Q: The starting design is a nanobody against a PIN domain-containing protein from a Flavobacteriales bacterium.

The target: MMRVLVDSDVVIAAMAGNEDQSASSTVVMNALSAGAFTGLTTPILLANIMYILGNKWRVSRKYQDRPRVARAMNSLLPMFTLLPVNMADFYASLASEFADLEDAVQHSAAVHAGNVDAILTCNVKDYRTASLP

The nanobody: EVQLVESGGGLVQPGGSLRLSCTASGMNFWFSIMGWYRQAPGNQRELAATINNAGRTDYADSVKGRFTISRDKNTVYLQMNSLKPEDTAVYYCHLENLLIGVEQDDYWGQGTQVTVSS

Modelled complex:
């Protein structure tokens, strides 16, 4: 079964936001939910998703709607297998030619895992592996 | 327009069984929680069971072991076994849409009466 690292922007696009990108991202997320491929994520990508959801769902300017964020995360987490991110991935990111150092960390984690077939992202310019629009 | 259509309620003797169903229509619910709430006369509406798009379930203590929730895409089922008179209530289908950009994220059915009586 194909093993695919799904960038946080694909997840977020499918959940909301940009009408131009949300249809393609929704197709990816439906396929993932149906078990068409093995979805991979990292601790960094999950934290980014939580942060974005916490900013979108608030009970006040000061406080997140934490229960709603938790319900969404509990629905997302079972869809993924977690790839570890080590200090070596950060050093590799700093030595890389990637424009975005955070993306370089995810790429390093995928390479170091050794069994990642593709990386799906809305930002294809930053990756050398496979991507989707 | 989002609609939740319930069925399966009725009158049953104590110890009996009923199976409720609810189908959601009107949008893509790939990322959602569906469930059943119930309200007896004079009481607040309370959770009975939920199931998310990944199949994770949650049950009220009062129904755990007797009720089983299951889901097939946009249709949710509640198998109610070993029914007791205290299970008598109106059962409401509920959908929480976990998508970010929706105007309304919370939908309710019209309710179906379940009566457990001798």
């Amino acid at each position: 079964m194909m093993r695919v690292l799904v960038d946080s922007d694909v997840v977020i696009a499918a959940m909301a936001g940009n009408e131009d990108q949300s249809a393609s991202s929704t197709v990816v997320m439906n396929a993932l939910s149906a078990g068409a491929f093995t979805g991979l994520t990292t601790p960094i990508l999950l934290a980014n998703i939580m942060y974005i959801l916490g900013n979108k769902w608030r009970v006040s300017r000061k406080y997140q709607d934490r229960p709603r964020v938790a319900r969404a995360m509990n629905s997302l987490l079972p869809m993924f297998t977690l790839l570890p991110v080590n200090m070596a991935d950060f050093y590799a990111s700093l030595a890389s030619e990637f424009a975005d150092l955070e993306d370089a960390v995810q790429h390093s984690a995928a390479v170091h895992a050794g069994n990642v077939d593709a990386i799906l992202t809305c930002n294809v310019k930053d990756y050398r592996t496979a991507s989707l629009p | 327009e989002v609609q939740l259509v319930e069925s399966g309620g009725g009158l049953v003797q104590p110890g009996g069984s009923l199976r409720l169903s609810c189908t959601a229509s009107g949008m893509n619910f790939w990322f959602s929680i569906m469930g059943w709430y119930r309200q007896a006369p004079g009481n607040q509406r309370e959770l009975a069971a939920t199931i998310n798009n990944a199949g994770r379930t949650d049950y009220a203590d009062s129904v755990k072991g007797r009720f089983t929730i299951s889901r097939d895409k946009n249709t949710v089922y509640l198998q109610m076994n070993s029914l007791k008179p205290e299970d008598t209530a109106v059962y409401y289908c509920h959908l929480e849409n976990l998508l970010i950009g929706v105007e309304q994220d919370d939908y309710w059915g019209q309710g179906t009466q379940v009566t457990v009586s001798s």

How does it sit?

A: Mostly against helices. Numbered sequentially along each chain, rather than by an antibody scheme, binder Trp30 and Phe31 in CDR1 cover a hydrophobic patch that includes target Met15, Leu76 and Met79. CDR2 lies by target Ser75 and Pro78. In CDR3, Ile100 makes a backbone hydrogen bond to target Met15, while Glu96 and Asp105 pair with target Arg71 and Arg68. All structures and outcomes here are computed, not measured in a lab.

Q: The first round changes binder asparagine 52 to histidine and leucine 98 to isoleucine. Asn52 hydrogen-bonds to target Ser75, and Leu98 rests on target Arg71 and Ala72. Is binding gained or reduced?

A: Sharply reduced, by prediction, so the start remains the template, our best design so far. The nanobody cannot be placed reliably. A bulkier ring or branching near the backbone may fit poorly, but neither edit can be singled out.

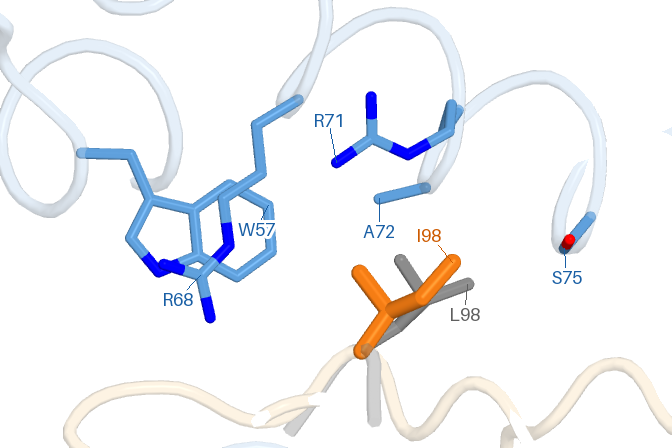
Leucine 98 to isoleucine, with the old side chain gray, the new one orange, and target residues including Arg71 and Ala72 blue. The close-ups each come from a single predicted structure, whose polar contacts are dashed; the description keeps to bonds found in a majority of the models.

Q: Binder Gly101 has no consistent target contact. Verdict on glycine 101 to proline?

A: Predicted to be very detrimental, and it is dropped. No dependable pose emerges; proline may forbid a backbone shape that CDR3 needs.

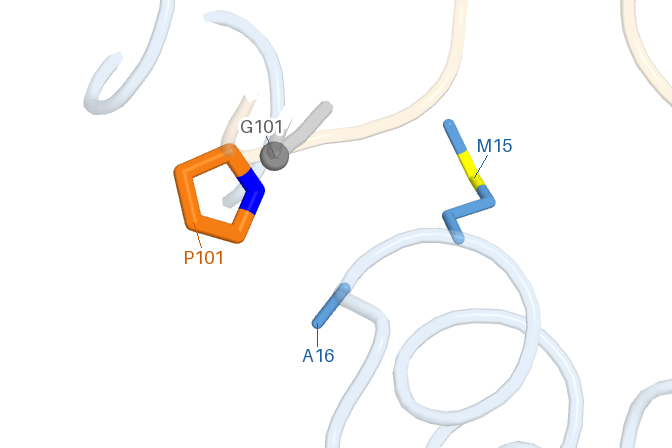
Glycine 101 to proline, beside target Met15 and Ala16.

Q: Binder Asn53 grazes target Ser33, Ser75 and Met79, and binder Arg56 leans on target Pro78. Any binding benefit from asparagine 53 to serine with arginine 56 to glycine?

A: No predicted benefit or harm, so the template stands. Ser53 stays peripheral and Gly56 loses the proline contact, which therefore seems dispensable.

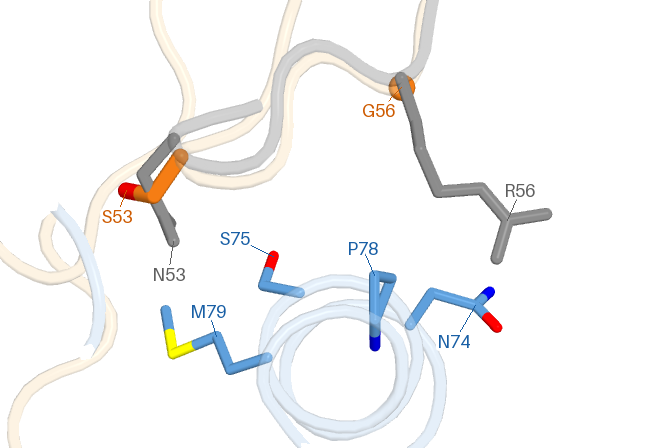
Asparagine 53 to serine and arginine 56 to glycine, with target Ser75, Pro78 and Met79.

Q: Next come binder arginine 56 to asparagine, again by target Pro78, and asparagine 97 to tyrosine, where Asn97 brushes target Arg68. Does the pair improve, impair or maintain binding?

A: It is expected to maintain it, and is not kept. Asn56 hydrogen-bonds to the backbone of target Asn74, and Tyr97's backbone to target Arg68. Such bonds may merely replace bonds to water.

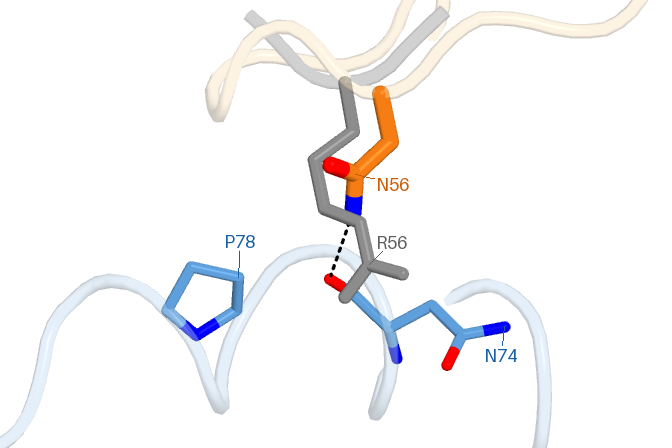
Arginine 56 to asparagine, near target Asn74 and Pro78.

Q: Back at binder Asn52, the partner of target Ser75, is binding gained or reduced with asparagine 52 to serine?

A: Neither; predicted binding is about the same, and the template stays. Ser52 touches that serine without the hydrogen bond, suggesting the bond is optional.

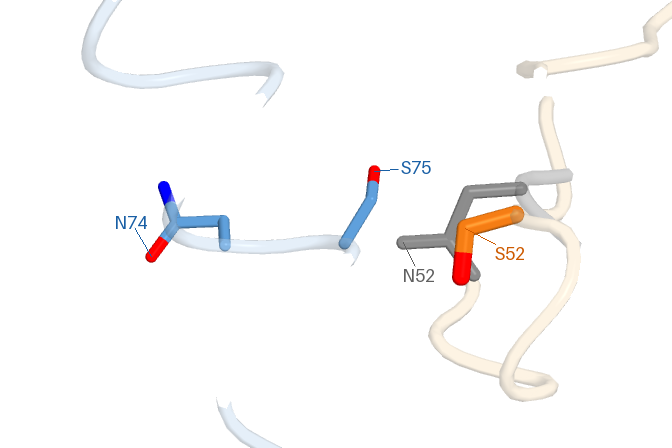
Asparagine 52 to serine, with target Asn74 and Ser75.

Q: Verdict on binder asparagine 53 to serine alone, given Asn53's faint contact with target Ser33, Ser75 and Met79?

A: Neutral in the prediction, so it is not adopted. Ser53 still skims target Ser33 and Met79, probably too lightly to matter.

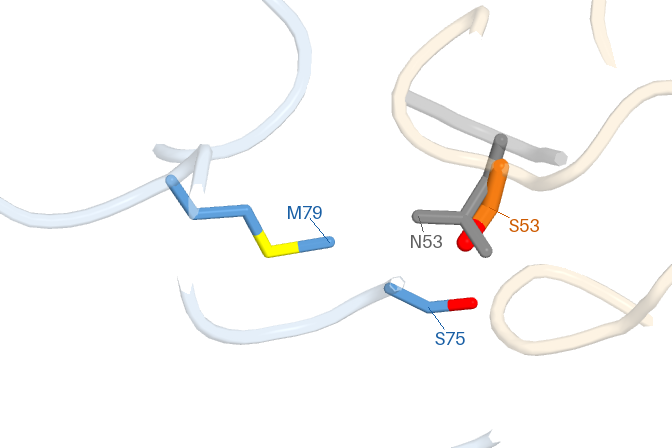
Asparagine 53 to serine, near target Ser75 and Met79.

Q: Binder Gly101 lacks a steady partner, while Asp105 forms a salt bridge with target Arg68. Any benefit from glycine 101 to asparagine with aspartate 105 to glutamine?

A: Yes, a predicted benefit, and both enter the template. Asn101 reaches target Ala16, and Gln105 stays against target Arg68 without the charge pairing. Either edit could be responsible, but that salt bridge appears unnecessary.

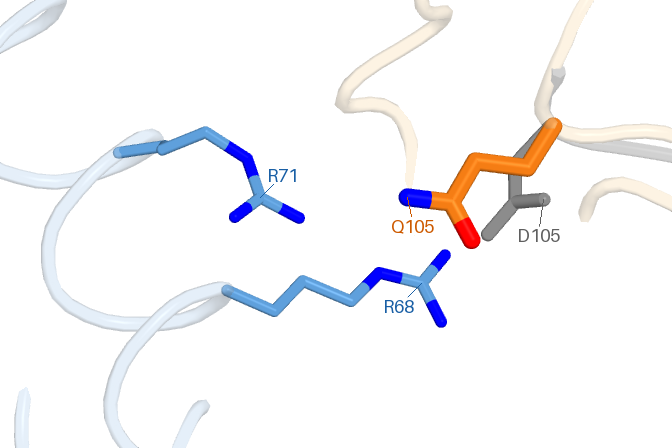
Aspartate 105 to glutamine, with target Arg68 and Arg71.

Q: Binder Leu98 sits on target Arg71 and Ala72. Estimate whether leucine 98 to phenylalanine improves, impairs or maintains binding.

A: It is predicted to improve it, and is carried forward. Phe98 keeps those contacts and adds target Trp57 and Arg68, while binder Glu96 and Asp106 gain salt bridges to that same Arg68. A broad, flat ring probably suits a surface made of tryptophan and long arginine side chains.

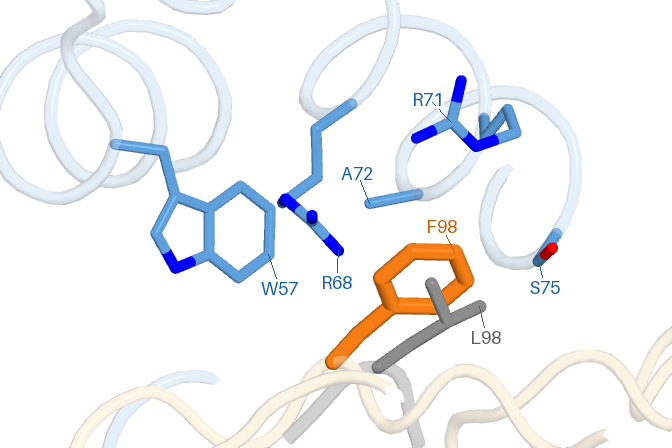
Leucine 98 to phenylalanine, among target Trp57, Arg68, Arg71 and Ala72.

Q: Binder Asn28 skims target Thr26 and Asn30, and binder Ala54 meets target Pro78. Is binding gained or reduced with asparagine 28 to leucine and alanine 54 to threonine?

A: Neither, as modelled, so the template holds. Leu28 only grazes target Asn30, and Thr54 shifts to target Met79. The pair seems to trade contacts without improving the fit.

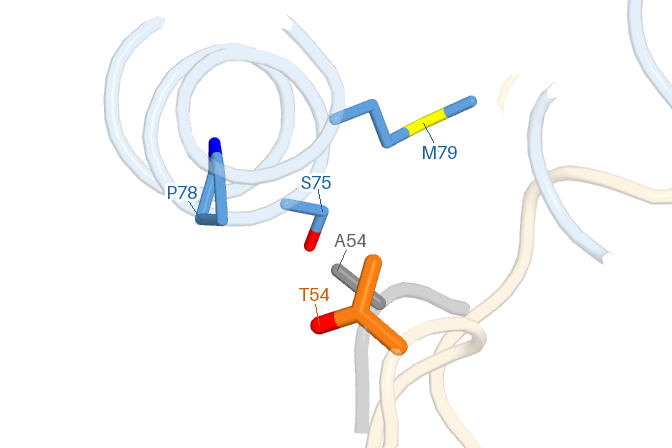
Alanine 54 to threonine, near target Ser75, Pro78 and Met79.

Q: Binder Phe31 lies against target Met15, Ala72, Ser75 and Leu76. Verdict on phenylalanine 31 to leucine?

A: Beneficial by prediction, and it joins the template. Leu31 keeps all of those but Ala72. Binder Leu99's backbone now hydrogen-bonds to target Trp57, and binder Gln105 to target Arg68, though binder Asn52 and Asn101 lose contacts. The smaller side chain may let CDR3 settle better.

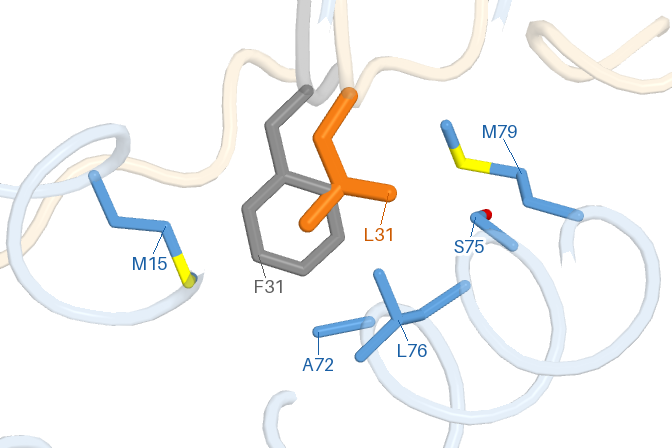
Phenylalanine 31 to leucine, among target Met15, Ala72, Ser75 and Leu76.

Q: Binder Leu31 and Leu99 both touch target Met15. Any benefit from returning leucine 31 to phenylalanine while changing leucine 99 to glutamine?

A: None. The pair is a large predicted liability and is discarded. Phe31 recovers its old contacts, but Gln99 hardly reaches target Met15 and loses the backbone bond to target Trp57. Beyond undoing the last gain, this puts a polar group by a greasy methionine, which probably adds to the cost.

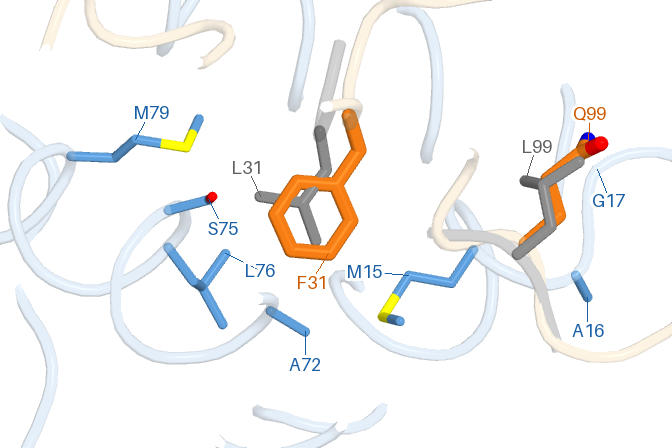
Leucine 31 to phenylalanine and leucine 99 to glutamine, with target Met15, Gly17, Ala72 and Leu76.

Q: Binder Glu96 pairs with target Arg68 and Arg71. What is the estimate for glutamate 96 to valine?

A: It is expected to impair binding greatly, so Glu96 stays. Val96 only brushes target Arg71. A short, uncharged side chain cannot form the salt bridges, which likely explains the drop.

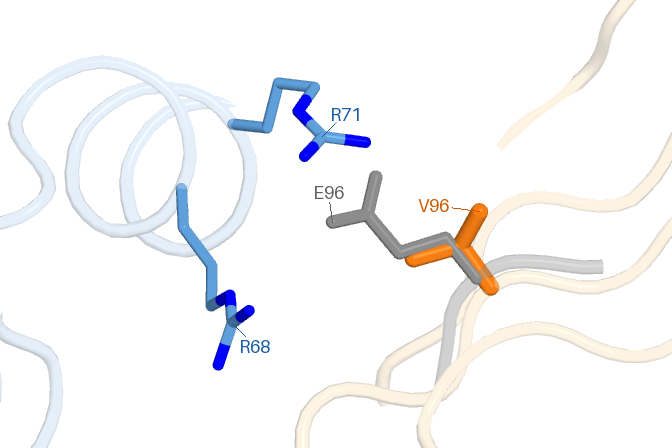
Glutamate 96 to valine, with target Arg68 and Arg71.

Q: Binder Phe98 and Gln105 both contact target Trp57 and Arg68. Is binding gained or reduced with phenylalanine 98 to leucine and glutamine 105 to proline?

A: Much reduced in the prediction, and neither is kept. Leu98 reaches only target Arg71 and Ala72, Pro105 scarcely meets target Arg68, and binder Glu96 loses its bridge to that arginine. Both edits may loosen the same patch.

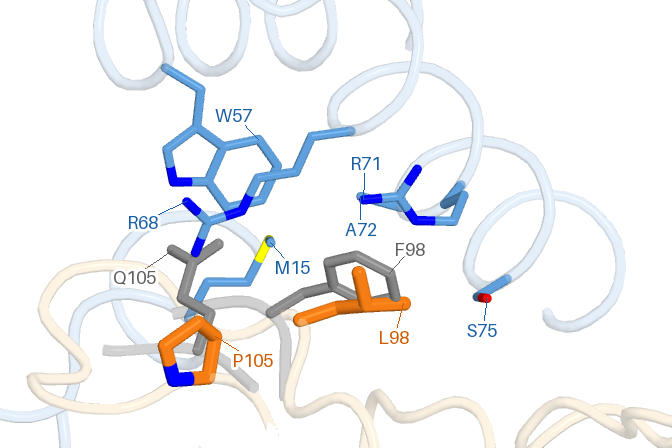
Phenylalanine 98 to leucine and glutamine 105 to proline, near target Trp57, Arg68 and Arg71.

Q: Binder Asn28 now rests on target Thr26, and binder Phe98 lies along target Arg68 and Arg71. Verdict on asparagine 28 to phenylalanine with phenylalanine 98 to arginine?

A: Strongly detrimental as computed, leaving the template unchanged. There is no trustworthy pose to inspect. Repulsion between arginines is plausible, but Phe28 could also contribute.

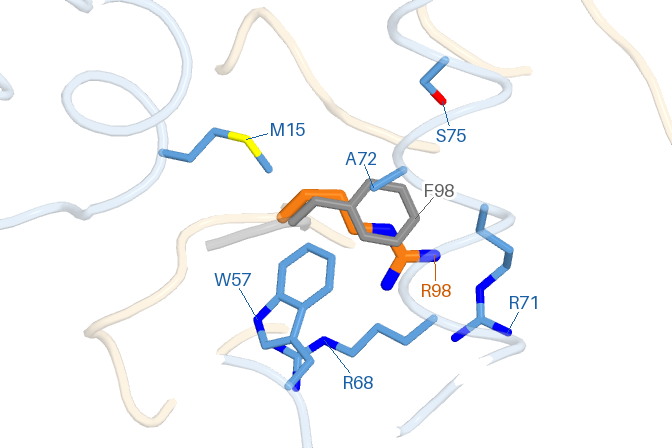
Phenylalanine 98 to arginine, with target Trp57, Arg68 and Arg71.

Q: Binder Ala54 touches target Pro78, while binder Gln105 lies on target Trp57 and Arg68, hydrogen-bonding to the latter. Any benefit from alanine 54 to valine with glutamine 105 to methionine?

A: Yes, a predicted benefit, and this becomes the template. Both keep their neighbours, Met105 without the hydrogen bond, and binder Asn52 regains its bond to target Ser75. Better nonpolar packing is a likely reason, though the credit cannot be divided.

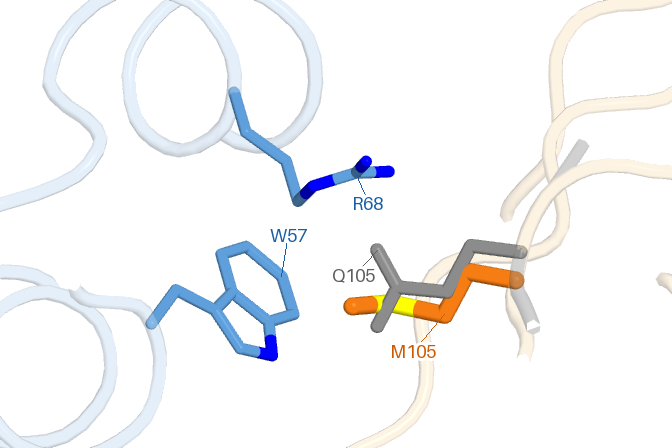
Glutamine 105 to methionine, beside target Trp57 and Arg68.

Q: Binder Phe98 spans target Trp57, Arg68, Arg71 and Ala72. In this round, does phenylalanine 98 to leucine alone improve, impair or maintain binding?

A: It is predicted to impair it severely, so Phe98 remains. Leu98 loses target Trp57 and Arg68, and binder Leu99's bond and Met105's packing to that tryptophan go too. The ring seems to hold its neighbours in place.

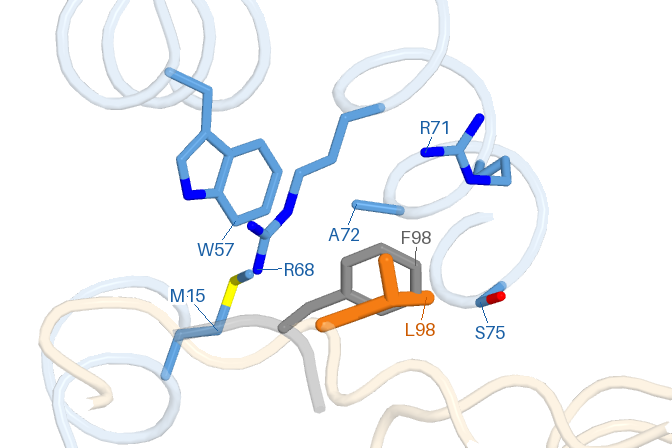
Phenylalanine 98 to leucine, among target Trp57, Arg68, Arg71 and Ala72.

Q: Which design is best overall?

A: The one carrying Leu31, Val54, Phe98, Asn101 and Met105. It is predicted to bind far better than the start, with a confidently modelled interface.

Its sequence: EVQLVESGGGLVQPGGSLRLSCTASGMNFWLSIMGWYRQAPGNQRELAATINNVGRTDYADSVKGRFTISRDKNTVYLQMNSLKPEDTAVYYCHLENFLINVEQMDYWGQGTQVTVSS

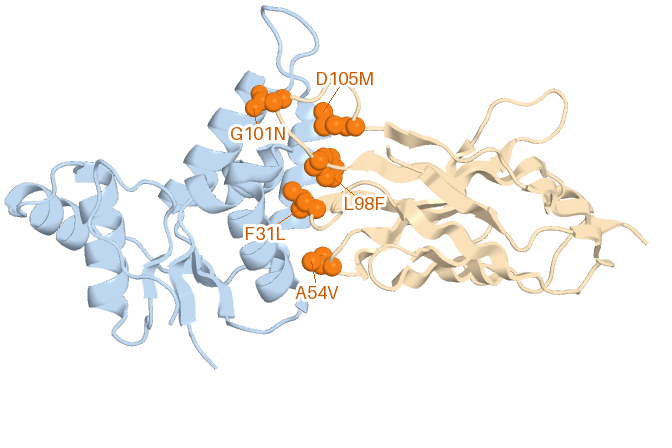
The whole final complex, with the target pale blue, the binder pale orange, and side chains that differ from the start as orange spheres.

Q: What does this target want from a binder?

A: The predictions favor an aromatic ring at binder position 98, against target Trp57, Arg68 and Arg71, and an acid at binder position 96 to pair with those arginines. Around target Met15 they favor hydrophobic binder residues: leucine over phenylalanine at 31, and probably leucine at 99. Binder Trp30 and Ile100 also sit there, though no round tests them. Val54, Asn101 and Met105 suit the binder too, but each arrives with another edit, and positions 52, 53 and 56 tolerate some smaller residues.

The predictions disfavor valine at binder position 96, leucine at 98 and proline at 101. Less certainly, since each is part of a paired edit, they also count against histidine at 52, isoleucine or arginine at 98, glutamine at 99, proline at 105 and phenylalanine at 28.